# Reshaping a minibinder against a VRR-NUC domain protein

The target is a VRR-NUC domain protein: MRKNELPVASESVEQICLFRWAAYEEGKYPELALMHHIPNGGKRNITTAKRLKLEGVKSGVPDISLPVARNGFHGLYIELKKKKGNGTTKNQDCWLKSLNAQGYYAIVCKGWEEASKEILDYLGEGEMI

The starting binder: MAERLVRGLREILRGAESVESSEQYMLVKRAFRRAARMGARLALAGEKEAGYRIFEILQDALIKAAKVRNYERVKRILIEALEEALREA

Predicted structure:
Amino acid sequence: MRKNELPVASESVEQICLFRWAAYEEGKYPELALMHHIPNGGKRNITTAKRLKLEGVKSGVPDISLPVARNGFHGLYIELKKKKGNGTTKNQDCWLKSLNAQGYYAIVCKGWEEASKEILDYLGEGEMI
Amino acid sequence: MAERLVRGLREILRGAESVESSEQYMLVKRAFRRAARMGARLALAGEKEAGYRIFEILQDALIKAAKVRNYERVKRILIEALEEALREA
Repeated sequence: MRKNELPVASESVEQICLFRWAAYEEGKYPELALMHHIPNGGKRNITTAKRLKLEGVKSGVPDISLPVARNGFHGLYIELKKKKGNGTTKNQDCWLKSLNAQGYYAIVCKGWEEASKEILDYLGEGEMI
Repeated sequence: MAERLVRGLREILRGAESVESSEQYMLVKRAFRRAARMGARLALAGEKEAGYRIFEILQDALIKAAKVRNYERVKRILIEALEEALREA
């Protein structure tokens, strides 16, 4: 069964896949229940965009937060990019560096598969008993 | 001391120089990230300046590499960062 796929795998599609993976893996890693998306942009009318900004939405914030402490880090942030395309913006770079400076592990992943492996690596370190 | 980190950095450097596939590259990137985290742990364990500097060097390199689509440029970014981190260790 083949279909003509018009859309490139977007960051949104990669993010959906990551959260589906996380839901599947919660049985093995209950900590994944804490993983969530941080809204940080998107196309909106001007009135809605102004209200959300006043409510604290900030562009450039990494898309994914896993507030689970490991190995001295306070949590994990992931900027999720599509597998092919431009990298992070300067604003996104500033966020990643600021979060690292504050004791968070903040990284960029290209595609949900890379992100899933990095999440498991993060959760697994320091868990050796 | 940081002997395990230095050994790990050298192993990653050898791996980065011989990358031929996306699978090998992914393994190198994961090892690179583990080394960065080890640098941060050294800072927490009392080698504060060197540990943070190694962490920053490696993390900055990963950010730069994420902006590049060319394997040869990615390898160059990673190799230069590993060499710099080894000088700090």

All structures and binding effects described here come from computed models, and none is measured.

## The charged and aromatic contacts

The first step combines R30K and R33E in binder helix 2. Arg30 lies against target Lys117 and pairs with Asp121, while Arg33 forms salt bridges with target Glu114 and Glu118 and hydrogen-bonds to the Val108 backbone. Basically, the pair pushes predicted binding downward. No reliable complex emerges. A glutamate facing acidic residues is a plausible cause, though the two effects cannot be separated.

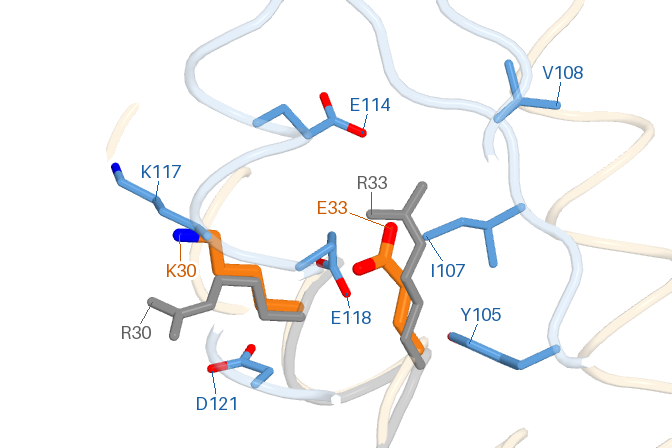
R30K and R33E, overlaid on the earlier pose near target Glu114, Glu118 and Asp121, with old side chains gray, new ones orange and target residues blue. In every panel, a dashed line is a polar contact in that particular model; the text goes by what most predictions agree on, which may be fewer bonds.

In helix 3, F55D replaces a phenylalanine that rests on target Asn100. With F55D, the predicted affinity falls. The binder has no dependable placement, perhaps because a small, charged side chain covers this surface poorly.

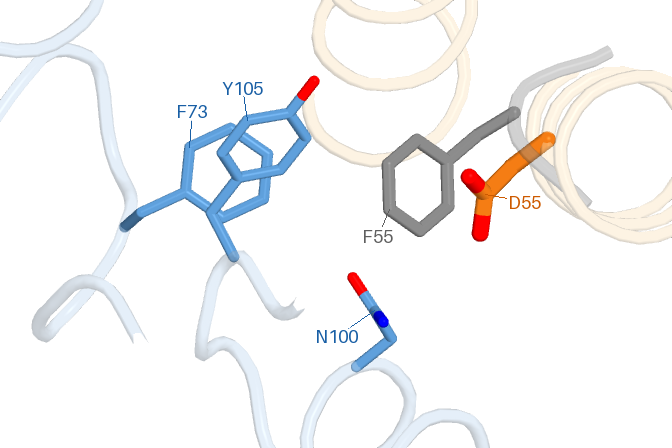
F55D beside target Phe73, Asn100 and Tyr105.

R33Y changes only the arginine that engages target Val108, Glu114 and Glu118. This variant has lower computed affinity than the incumbent, still the starting design. Its docking is uncertain. Like glutamate, tyrosine lacks the positive charge that this acidic patch seems to need.

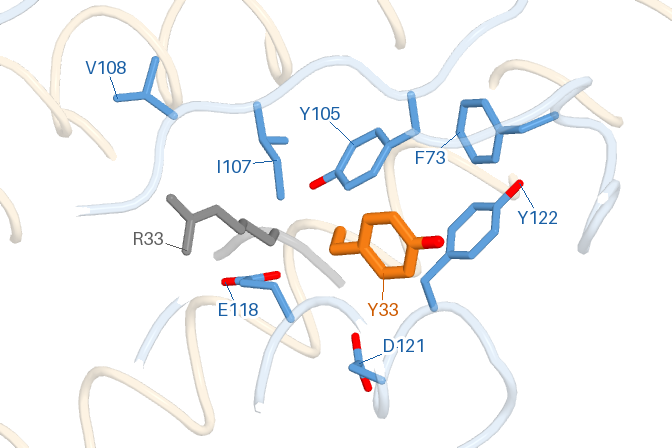
R33Y near target Val108, Glu118 and Asp121.

S22E alters a helix 2 serine with no lasting target contact. Carrying S22E, the modeled complex appears far more stable, and this variant becomes the incumbent. Glu22 makes no lasting contact either. Elsewhere, binder Tyr52 gains a hydrogen bond to the backbone of target Asn100, and binder Gln59 now bonds to that asparagine and leans on target Tyr105. Binder Asp60 loses its salt bridge to target Lys97. The benefit may be indirect, but the contacts do not show how it arises.

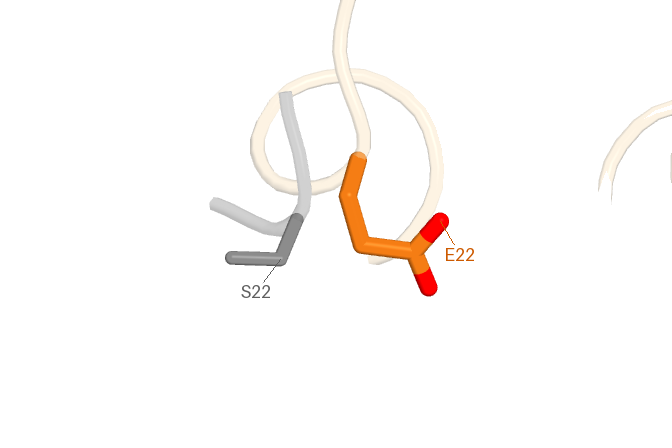
S22E, with no target residue close enough to draw.

## Helix 3 and the stretch beyond it

Q59I removes a glutamine that touches target Tyr105 and hydrogen-bonds to Asn100 and the Ala106 backbone. The modeled complex suggests that Q59I greatly loosens binding. Isoleucine only grazes those residues, and binder Tyr52, Ala66 and Lys67 also lose contacts. A side-chain amide can pair with the exposed backbone of a strand, whereas a hydrocarbon cannot, which probably explains the loss.

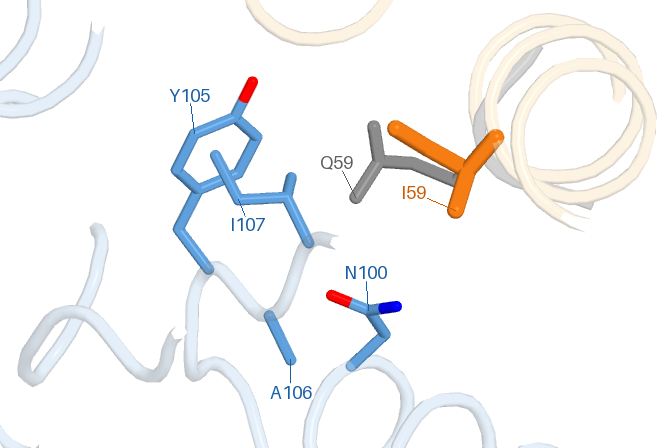
Q59I facing target Asn100, Tyr105 and Ala106.

Q59F puts an aromatic ring in place of the same hydrogen-bonding glutamine. Basically, Q59F drives predicted binding sharply downward. No convincing bound arrangement remains, suggesting that more nonpolar surface cannot stand in for the amide.

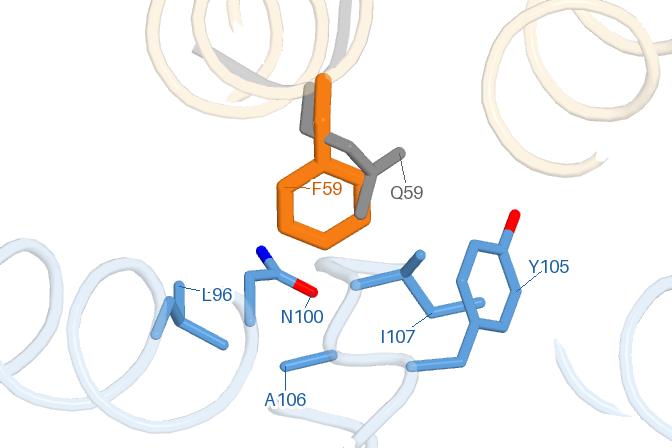
Q59F, overlaid on the earlier pose near target Asn100, Tyr105 and Ala106.

F55H changes a ring that, in the incumbent, lies against target Phe73, Asn100 and Tyr105. With F55H, the expected affinity falls steeply. Histidine keeps only the Phe73 contact, and binder Arg37, Tyr52 and Ile63 lose interactions too. Together with F55D, this suggests that the site prefers a nonpolar ring to smaller, more polar groups.

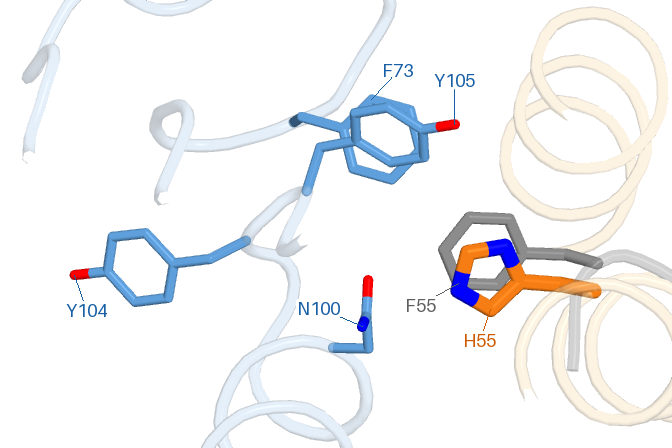
F55H beside target Phe73, Asn100 and Tyr105.

The next step pairs V68A with V74G. Val68, in a binder loop, only brushes target Lys110, and Val74 in helix 4 has no persistent target contact. The variant has higher computed affinity than the incumbent and replaces it. Ala68 still just brushes the lysine, and Gly74 picks up no partner. The contacts do not explain the gain, and neither substitution can be credited alone.

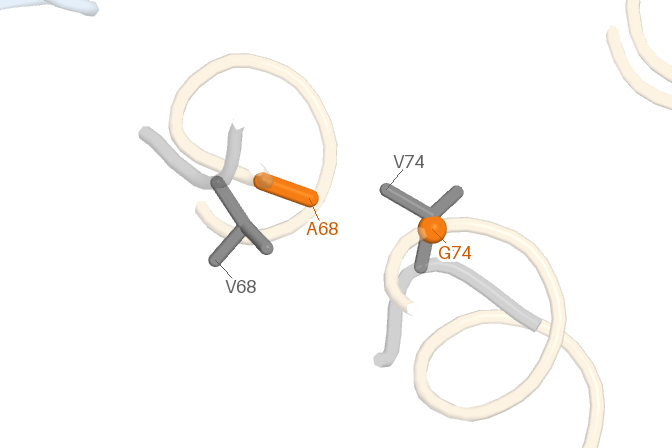
V68A and V74G, with no target residue close enough to draw.

Q59Y and I63H come together. Gln59 hydrogen-bonds to target Asn100 and Ala106, and Ile63 nestles against Asp93, Leu96 and Lys97 on a target helix. Carrying both, the complex is predicted to be far less stable than the incumbent's. The binder cannot be placed with confidence. Losing the amide and making a nonpolar contact polar could both contribute.

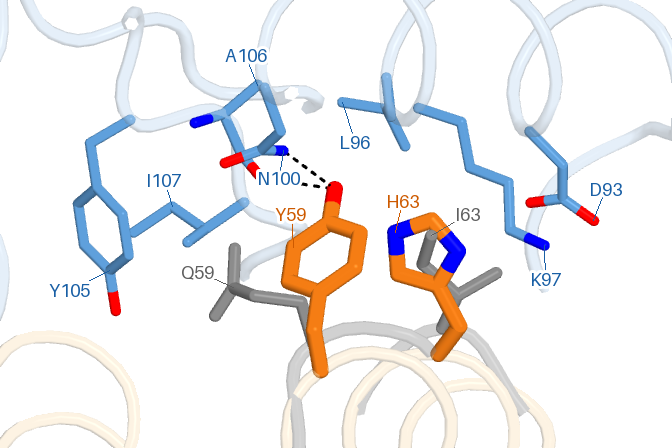
Q59Y and I63H near target Leu96, Lys97, Asn100 and Ala106.

## Around target Phe73

A40V enlarges a helix 2 alanine that touches target Phe73. The modeled complex suggests that A40V tightens binding, so it joins S22E, V68A and V74G in the incumbent. Val40 meets the same ring, while binder Leu44 loses touch with target Gly72. Valine's extra methyl groups probably fit more snugly against the aromatic side chain.

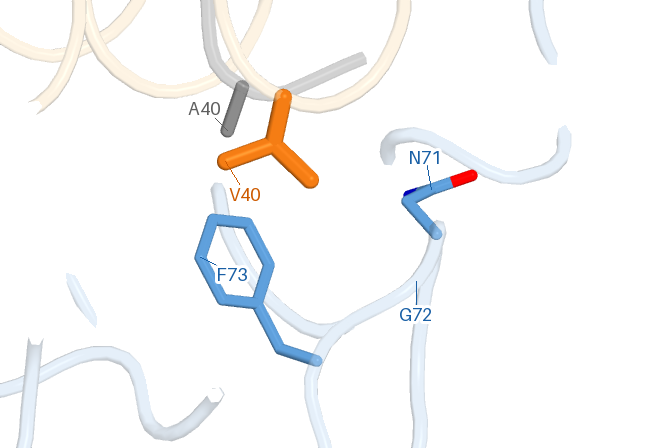
A40V beside target Asn71, Gly72 and Phe73.

R37K exchanges one positive residue for another. Arg37 lies along target Phe73 and Tyr105, hydrogen-bonds to that tyrosine, and forms salt bridges with target Glu118 and Glu125. Basically, R37K pushes predicted binding far downward. The binder docks differently, with Lys37 touching target Val13 and Cys17 and pairing with Glu14. Charge alone seems insufficient: arginine's broad, flat end can serve aromatic and acidic partners at once.

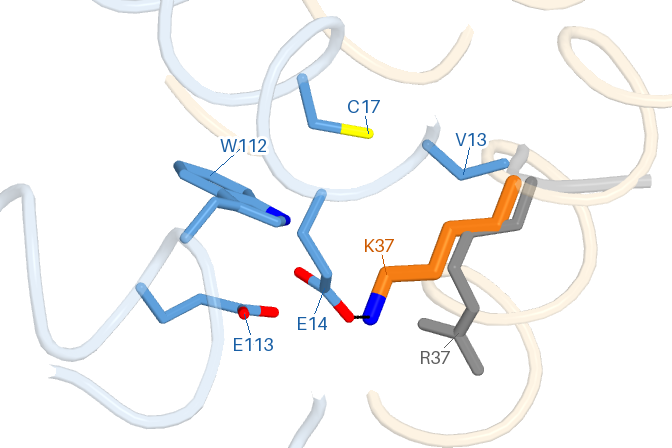
R37K near target Val13, Glu14 and Cys17, with the old binder overlaid on the new pose.

## Around target Leu96 and Val108

I63H now appears alone, replacing the isoleucine against target Asp93, Leu96 and Lys97. With I63H, the computed affinity drops sharply. The binding mode changes, and His63 contacts target Val108 and Lys110, hydrogen-bonding to the valine's backbone. A polar ring probably suits the original site poorly, since leucine and the carbon stem of lysine offer a greasy surface.

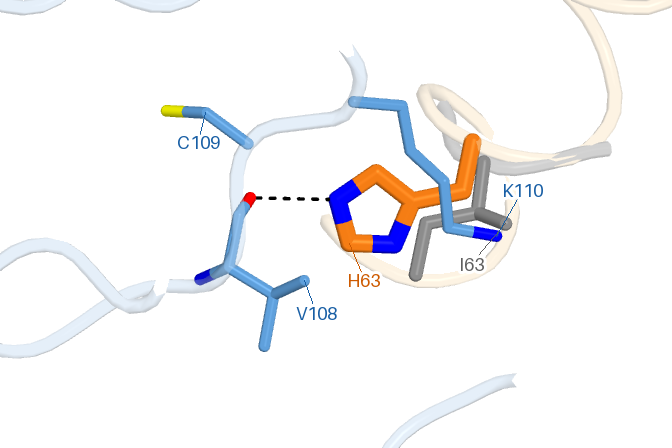
I63H near target Val108, Cys109 and Lys110, with the old binder overlaid on the new pose.

Another step combines R41P and A66I. Arg41 touches target Met128, while Ala66 sits against target Val108 and makes a backbone hydrogen bond to Lys110. This variant's predicted affinity is far below the incumbent's. No trustworthy pose results. Proline may disrupt helix 2, and isoleucine may crowd the target strand, but neither is tested alone.

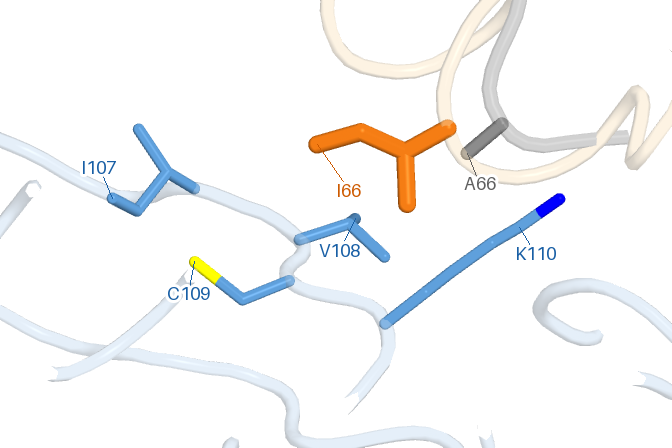
A66I, overlaid on the earlier pose near target Val108 and Lys110.

I63K introduces a charge where isoleucine meets target Asp93, Leu96 and Lys97. Carrying I63K, the modeled complex appears much less stable. Its geometry is unresolved. Any attraction to the aspartate is probably outweighed by poorer packing and repulsion from the target lysine.

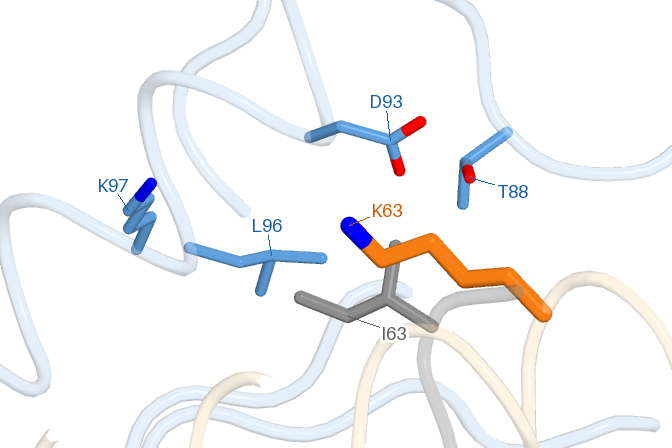
I63K facing target Asp93, Leu96 and Lys97.

A66E lengthens the small residue next to target Val108 and Lys110. The modeled complex suggests that A66E loosens binding. Glu66 still touches the valine, but the backbone hydrogen bond to the lysine disappears and no salt bridge replaces it. A small side chain may be what lets the chains approach closely.

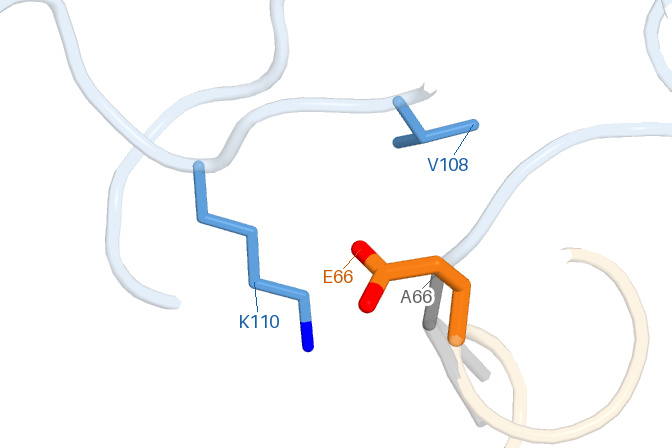
A66E beside target Val108 and Lys110.

I63W brings a large ring to the isoleucine's site on target Asp93, Leu96 and Lys97. Basically, I63W sends expected binding steeply downward. Trp63 touches target Leu96, Lys97 and Asn100. Binder Gln59 no longer rests against target Asn100 and Tyr105, although binder Arg41 gains contact with target Asn71. The ring probably crowds the neighboring glutamine, so shape seems to matter as well as hydrophobicity.

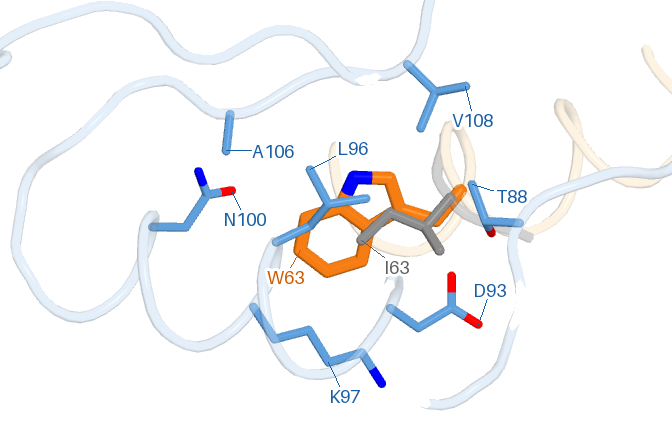
I63W among target Asp93, Leu96, Lys97 and Asn100.

## Along binder helix 2

R30Y replaces the arginine paired with target Asp121. With R30Y, the predicted affinity falls a long way. Tyr30 lies against target Lys117, Glu118 and Asp121 and hydrogen-bonds to the aspartate, which also gains a salt bridge from binder Arg37. These new contacts apparently cannot make up for the original charge pair.

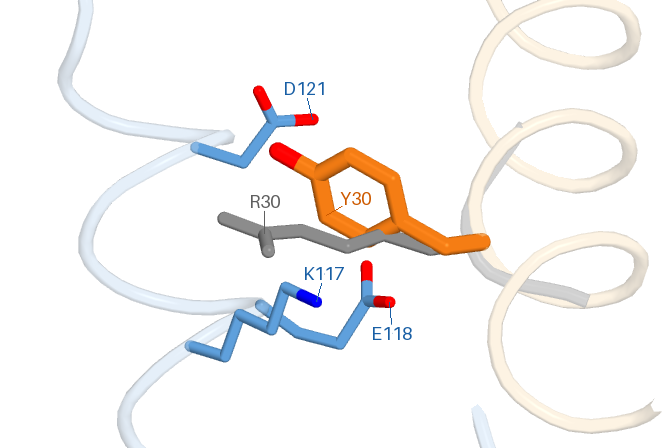
R30Y facing target Lys117, Glu118 and Asp121.

R37H and V40I alter two residues that touch target Phe73, with Arg37 also engaging target Tyr105, Glu118 and Glu125. The variant has far lower computed affinity than the incumbent. The model finds no settled way to dock it. Histidine lacks arginine's reach and dependable charge, a likely problem given R37K, though isoleucine's added bulk may also matter.

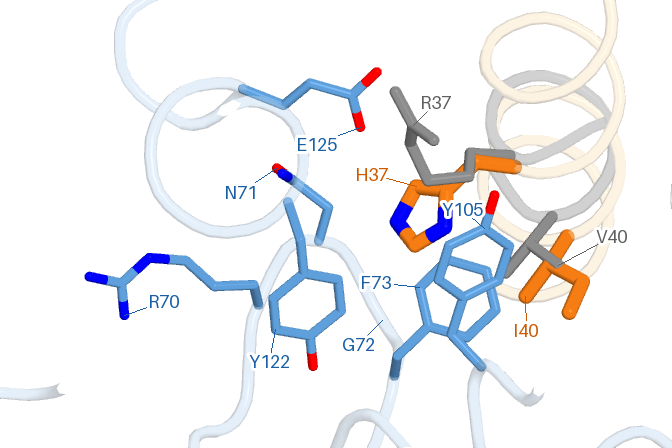
R37H and V40I, overlaid on the earlier pose near target Phe73, Tyr105 and Glu125.

## The whole interface

The best design carries S22E, A40V, V68A and V74G. It is predicted to bind far better than the starting binder, through a confidently modeled interface.

Its sequence: MAERLVRGLREILRGAESVESEEQYMLVKRAFRRAARMGVRLALAGEKEAGYRIFEILQDALIKAAKARNYERGKRILIEALEEALREA

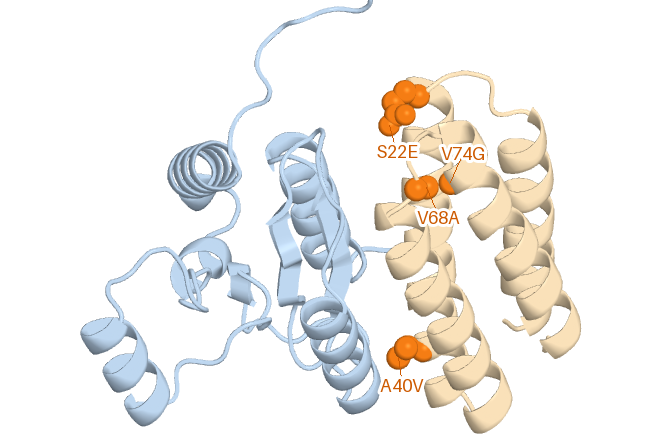
The final complex, with the target pale blue, the binder pale orange and side chains that differ from the start as orange spheres.

The predictions favor a positively charged face on binder helix 2. Lys29, Arg30, Arg33 and Arg37 meet the target's acidic Glu114, Glu118, Asp121 and Glu125, and even lysine is a poor replacement at position 37. Beside target Phe73, they prefer valine to alanine at binder position 40.

On binder helix 3, they favor a nonpolar ring at 55, glutamine's amide at 59 for target Asn100 and the Ala106 backbone, a compact aliphatic side chain at 63 against target Leu96, and a small residue at 66 beside target Val108. Outside the main contacts, they favor binder Glu22 and the Ala68 and Gly74 pair, for reasons that remain unclear.

They disfavor replacing the salt-bridging arginines, trading the amide at 59 for a hydrocarbon, putting polar or charged groups at 55 or 63, and fitting tryptophan at 63 or glutamate at 66.